Mutating a minibinder against Leptospira dCTP deaminase

The target is the dUMP-forming dCTP deaminase from Leptospira.

Target sequence: MILTGKEIKKRIGSDIVIDPYSEDRLNPNSYNLRLYNELLQYTHLPLDMKKPNDAEKLVILESGLELKPGVLYLGRTVEYTETHNLVPMLEGRSSIGRLGMYVHVTAGFGDVGFKGFWTLEISVIQPLIIYPNVEICQIFYHTVEGEITEYKSGKYQGNKGIQTSMLYKDFENGKY

Starting binder sequence: GAEAEALRARLTALARKHGFSDADIARVLASADSIQRLEFLIAILEKNKDPEKARGIVMRLVEPHEAMVRDERERRQ

Predicted structure:
Amino acid sequence: MILTGKEIKKRIGSDIVIDPYSEDRLNPNSYNLRLYNELLQYTHLPLDMKKPNDAEKLVILESGLELKPGVLYLGRTVEYTETHNLVPMLEGRSSIGRLGMYVHVTAGFGDVGFKGFWTLEISVIQPLIIYPNVEICQIFYHTVEGEITEYKSGKYQGNKGIQTSMLYKDFENGKY
Amino acid sequence: GAEAEALRARLTALARKHGFSDADIARVLASADSIQRLEFLIAILEKNKDPEKARGIVMRLVEPHEAMVRDERERRQ
């Protein structure tokens, strides 16, 4: 079952926290989230799964920032979110996709109990000028059946900014 | 104004009912810089009967704000 926008609004402050919240961003079955004005770009190629991989900050100015094809950008949502007793899911918006901009969210199938800003993996097929605070994706919520196991110990729980990959910690902890 | 003062008093009373410390109440009030922010925090406390959950949500909203302000100051140096 997917929550309607009216139900999302009703649950703001209880099962759903979106901060900042504005009813103007509410859709019939989802809520639009905006792109924050900072991105990260990895500085050294090739990337190495066993290393933290250095990144540098880019700022999306009001005059715009040109993104280039063949480059991975990491962004985050403007909004901090919490989801309780629901599965949060992020999806792109067709208007964004029709410009050849791909917004992927690895935690788009978010676990119940995820708290934080969403890191966005961004790439473009063709050069594209982007602007800050654009509603770049949308969040929607599934009800869940059964006993809940909350997301409490993930690498990205409670994050306050854009997070680069932390896969290297799995190698450090002997998983591989 | 009078509306903001009433909302701050209500937020304080609700926070005390939910077991916030006086220090945490001061942090919450300091973070609430608009009527909309006060109303948002009040709604959280009203909608959550579990004091631990309510305190958790509110303080997690305060902490990101405080961290962002601190990070902005550090970046400008």

All structures and binding outcomes here are computed predictions, and none has been tested by experiment.

Step 1. Problem: What happens when the binder changes from A to L at position 43, in helix 3, and from M to D at position 68, in helix 4? Solution: The pair is predicted to stabilize the complex, and this variant becomes the parent sequence. Neither old residue has a lasting contact with the target. L43 now grazes target I12, while D68 has no steady partner. The binder also shifts, and its I44 leaves target G13. These small changes do not explain the gain, and neither mutation can be credited alone.

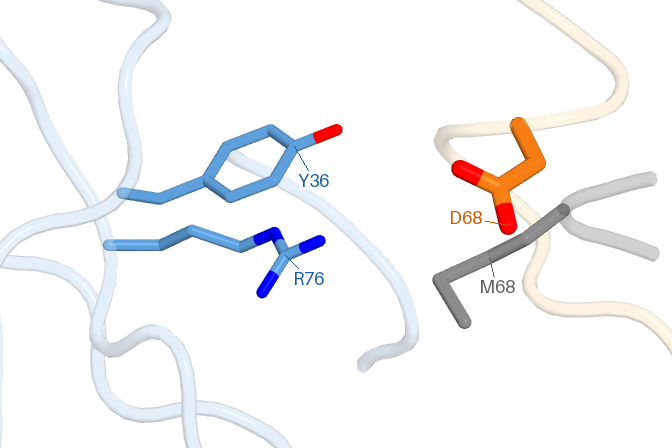
M to D at binder position 68, near target Y36 and R76, with the old side chain gray, the new one orange and target residues blue. These views use one predicted model apiece and draw its polar contacts as dashes; the text counts only contacts that most of the models share.

Step 2. Problem: How does the complex respond to F to I at position 40, in helix 3? Solution: It is predicted to be strongly destabilized, so the parent sequence stays. F40 rests against target D19, whereas the variant cannot be placed reliably on the target. In this sequence, a smaller, branched side chain may not make up for the ring's broad surface.

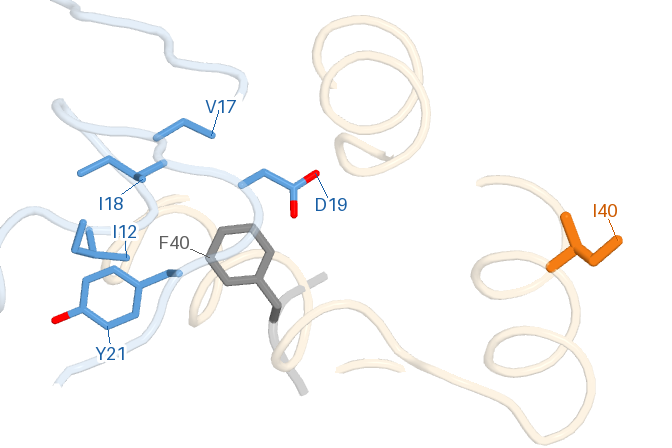
F to I at position 40, overlaid on the parent's pose, with target V17, D19 and Y21.

Step 3. Problem: What if F to I at position 40 comes with Q to E at position 36, in the same helix, and K to P at position 49, in the following loop? Solution: The combination is predicted to destabilize the complex greatly and is dropped. Binder Q36 and K49 have no steady contacts to lose, F40's contact with target D19 is again at stake, and no dependable pose emerges. Proline could also constrain the loop, but its effect is not separable here.

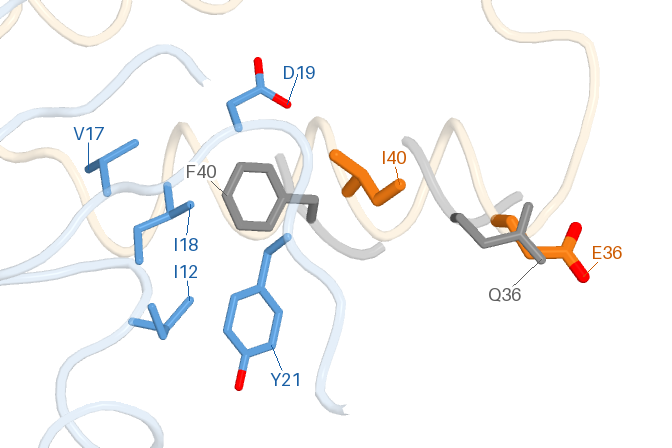
F to I at position 40 and Q to E at position 36, overlaid on the parent's pose, with target V17, D19 and Y21.

Step 4. Problem: What follows from Q to E at position 36, F to I at position 40 and L to R at position 41, all in helix 3? Solution: These mutations are predicted to stabilize the complex, and all enter the parent sequence. Where Q36 and L41 had no regular partners, E36 lies against target Y21 and S22 and forms a salt bridge with target R25, and R41 forms one with target D19. I40 touches D19 as F40 did. As the pose shifts, binder R37 reaches target P20 and binder P64 reaches target Y80 and F117, while binder K53 leaves target D15 and H84. Complementary charges plausibly anchor the helix and make I40 acceptable. The comparison with step 3 points toward R41, although that variant also carries P49.

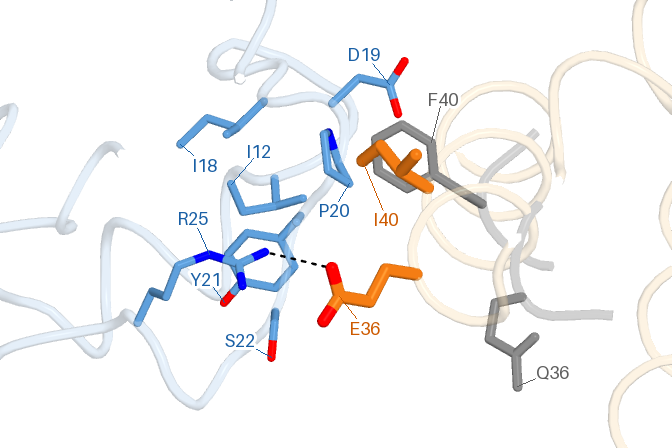
F to I at position 40 and Q to E at position 36, with target D19, Y21, S22 and R25.

Step 5. Problem: What is the effect of R to D at position 60, in helix 4? Solution: The charge reversal is predicted to destabilize the complex severely and is not kept. R60 pairs with target E82 and leans on target K115. D60 forms a salt bridge with K115 instead, but sits close to the equally negative E82. Binder I44 gains target V17, yet binder D68 and E72 lose target Y36, and binder E36 loses target S22. Repulsion and shorter reach probably outweigh the new bridge.

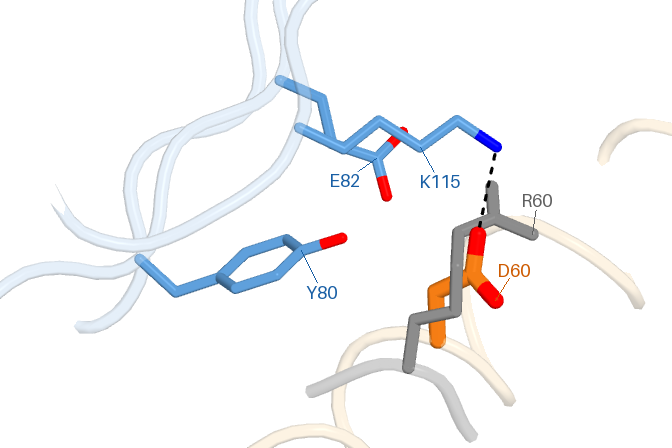
R to D at position 60, with target Y80, E82 and K115.

Step 6. Problem: How does K to P at position 47, late in helix 3, fare? Solution: It is predicted to destabilize the complex sharply, leaving the parent sequence unchanged. K47 donates hydrogen bonds to the backbone of target K10 and I12 and lies against G13. With proline, the binder's placement is uncertain. Proline cannot donate these bonds and may also distort the helix.

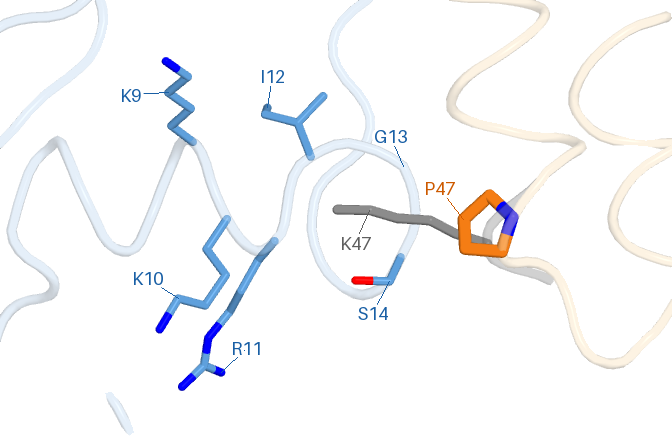
K to P at position 47, overlaid on the parent's pose, with target K10, I12 and G13.

Step 7. Problem: What comes of R to E at position 41, K to A at position 47 and R to S at position 75, in helix 4? Solution: The set is predicted to destabilize the complex heavily and is discarded. It removes R41's salt bridge to target D19, K47's bonds to the target backbone and R75's salt bridge to target E38, and no reliable pose is found. E41 might also repel D19. Any of these changes could contribute.

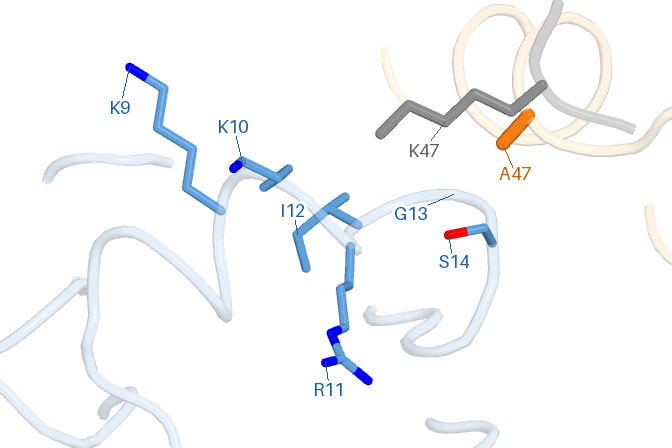
K to A at position 47, overlaid on the parent's pose, with target K10, I12 and G13.

Step 8. Problem: What does I to K at position 44, in helix 3, do? Solution: Lysine is predicted to destabilize the complex greatly, so the parent sequence stands. I44 only brushes target G13 and V17, yet the variant has no well-defined position on the target. A long, charged side chain likely suits this small nonpolar patch poorly.

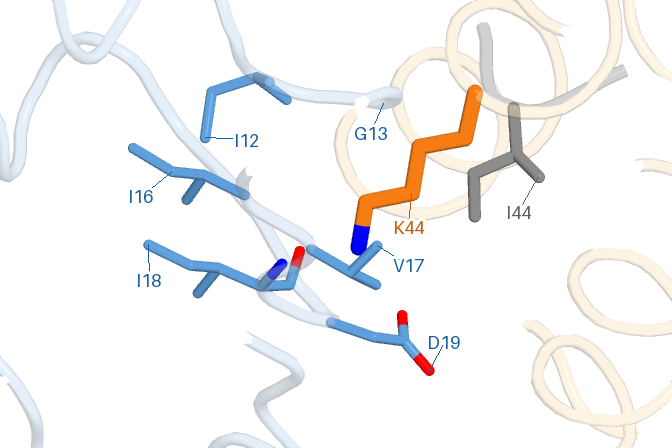
I to K at position 44, overlaid on the parent's pose, with target G13 and V17.

Step 9. Problem: And what does I to V at position 44 do? Solution: Valine is predicted to stabilize the complex and joins the parent sequence. V44 sits against target G13 and V17, where I44 made only glancing contact, and binder I40 now reaches V17 too. Trimming a carbon while staying nonpolar seems to let the helix settle closer.

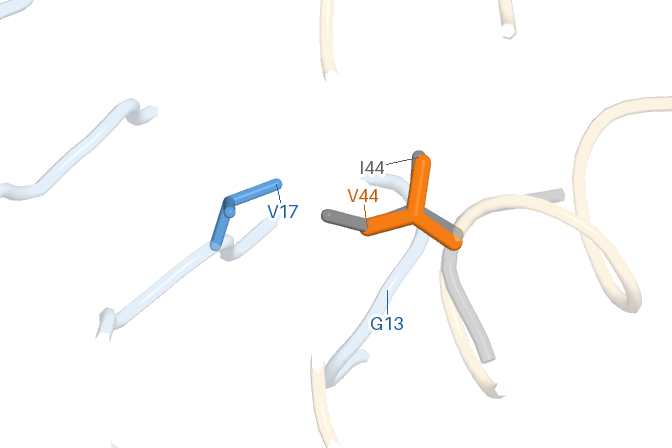
I to V at position 44, with target G13 and V17.

Step 10. Problem: What results from E to K at position 36 with L to Y at position 61, in helix 4? Solution: Together they are predicted to destabilize the complex strongly, and neither is retained. In the parent sequence, E36 pairs with target R25 and L61 nestles against target V17, D19 and Y80. The variant yields no trustworthy pose. K36 may repel R25 and Y61 may be too bulky, but this step cannot tell the two apart.

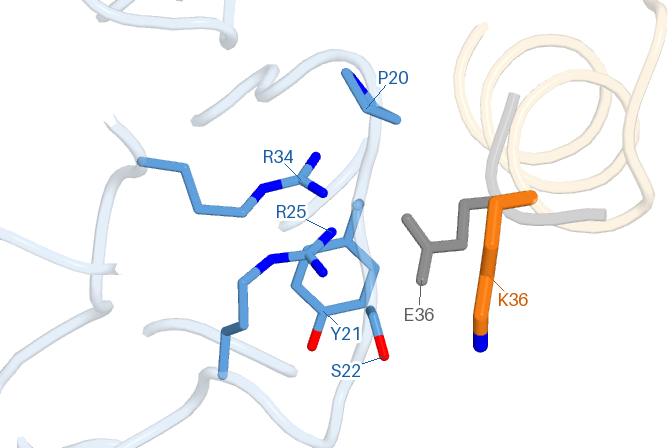
E to K at position 36, overlaid on the parent's pose, with target Y21, S22 and R25.

Step 11. Problem: How does the binder fare with R to Q at position 41, A to G at position 67 and D to I at position 68? Solution: The complex is predicted to be much less stable, and the parent sequence is kept. Q41 gives up the salt bridge to target D19. D68, which in the parent sequence now pairs with target R76, becomes an isoleucine that merely skims target Y36 and R76. Position 67 has no steady contact either way, though glycine may loosen helix 4. Binder K47 gains target S14, but contacts with target P20 and E38 diminish. The lost charge pairs are a plausible cause.

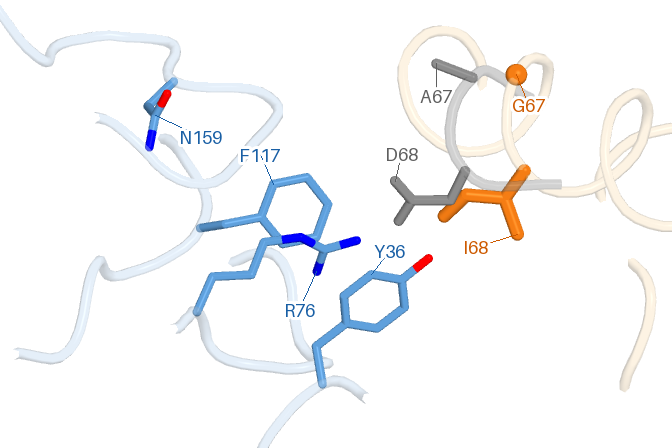
D to I at position 68 and A to G at position 67, with target Y36 and R76.

Step 12. Problem: What about F to M at position 20, in a binder loop, with I to Y at position 40 and R to L at position 41? Solution: This variant is predicted to destabilize the complex greatly and is set aside. Position 20 has no steady target contact in either form. I40 touches target V17, D19 and Y21, whereas Y40 touches I12 and D19 and hydrogen bonds to the I18 backbone. L41 offers no salt bridge to D19, and binder E36 loses target Y21, S22 and R25. Binder K53 regains target D15 and H84, apparently too little to compensate.

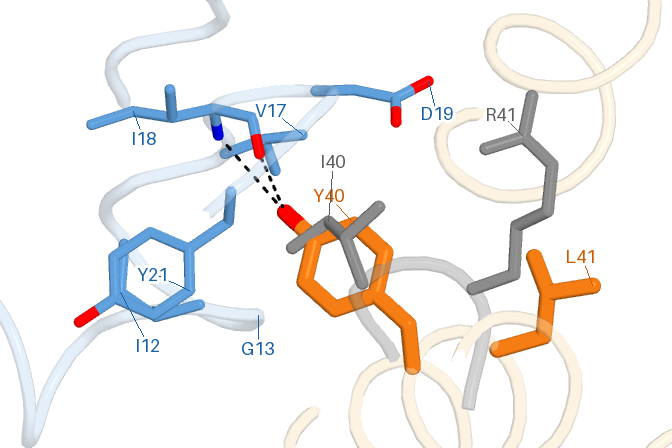
I to Y at position 40 and R to L at position 41, with target I12, I18 and D19.

Step 13. Problem: What happens with I to Y at position 40, R to Y at position 41 and D to W at position 68? Solution: The aromatic trio is predicted to destabilize the complex severely, so nothing carries forward. Y40 makes the same contacts as in step 12. Y41 and W68 find no lasting partners, forfeiting the salt bridges to target D19 and R76, and binder E36 again detaches. Large rings seem a poor substitute for matched charges here.

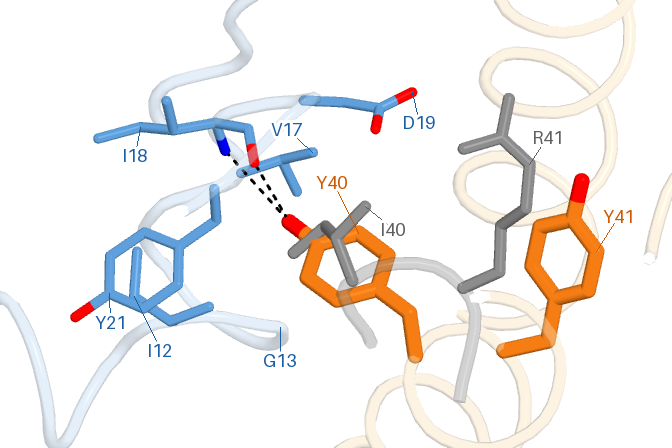
I to Y at position 40 and R to Y at position 41, with target I12, I18 and D19.

Step 14. Problem: How does K to R at position 47 affect the complex? Solution: Arginine is predicted to destabilize it, though less than proline does, and lysine stays. R47 keeps the hydrogen bonds to the backbone of target K10 and I12 and adds one to K9, but no longer rests on G13. Lysine's slimmer tip may fit better where this target helix turns into a loop. An extra hydrogen bond is no guarantee of a gain.

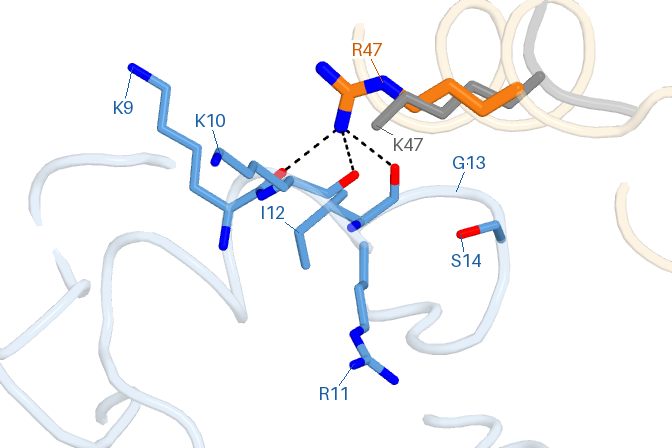
K to R at position 47, with target K9, K10, I12 and G13.

Step 15. Problem: What is the result of I to Y at position 40, R to F at position 41 and D to M at position 68? Solution: These are predicted to destabilize the complex strongly and are not adopted. Y40 touches target I12 and Y21 and bonds to the I18 backbone, while F41 and M68 lose the salt bridges to target D19 and R76. Binder L43 gains target I12, but binder E36 lets go once more. Every Y40 variant also lacks R41, so the loss cannot be assigned to tyrosine alone.

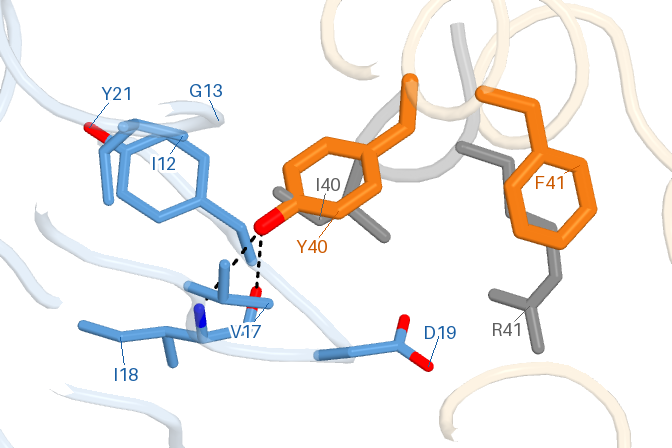
I to Y at position 40 and R to F at position 41, with target I12, I18 and Y21.

Step 16. Problem: What follows from L to Q at position 43, L to Q at position 61 and D to G at position 68? Solution: The combination is predicted to destabilize the complex greatly, and the parent sequence remains. L43 lightly touches target I12 and G13, L61 fits against target V17, D19 and Y80, and D68 pairs with target R76. The variant has no dependable placement. Polar groups at nonpolar contacts, a lost salt bridge and glycine in a helix could each play a part.

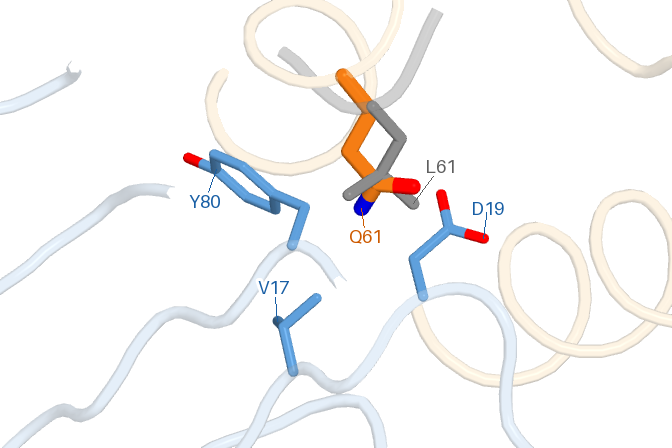
L to Q at position 61, overlaid on the parent's pose, with target V17, D19 and Y80.

The best design is the one from step 9, carrying E36, I40, R41, L43, V44 and D68. It is predicted to form a far more stable complex than the starting binder, with a confidently modelled interface.

Final binder sequence: GAEAEALRARLTALARKHGFSDADIARVLASADSIERLEIRILVLEKNKDPEKARGIVMRLVEPHEADVRDERERRQ

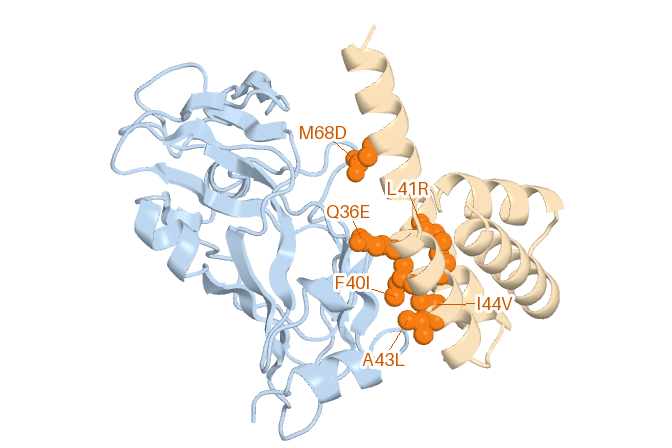
The final complex, with the target pale blue, the binder pale orange and side chains that differ from the start as orange spheres.

The predictions favor a binder that covers the target's strand around V17 with compact nonpolar side chains: I40 and V44 from helix 3, and I57 and L61 from helix 4, with P64 against target Y80 and F117. Around this core they favor matched charges. Binder R37 and R41 pair with target D19, R60 with target E82 and R75 with target E38, while binder E36 and D68 pair with target R25 and R76. Binder K47 and N48 hold the target backbone between K10 and G13, and binder E72 hydrogen bonds to target Y36.

Single mutations give the clearest predicted preferences: valine over isoleucine or lysine at position 44, lysine over arginine or proline at 47, and arginine over aspartate at 60. With less certainty, because those mutations come in groups, the predictions discourage replacing E36, R41, L61 or D68, placing tyrosine at 40, or using I40 without its charged neighbors.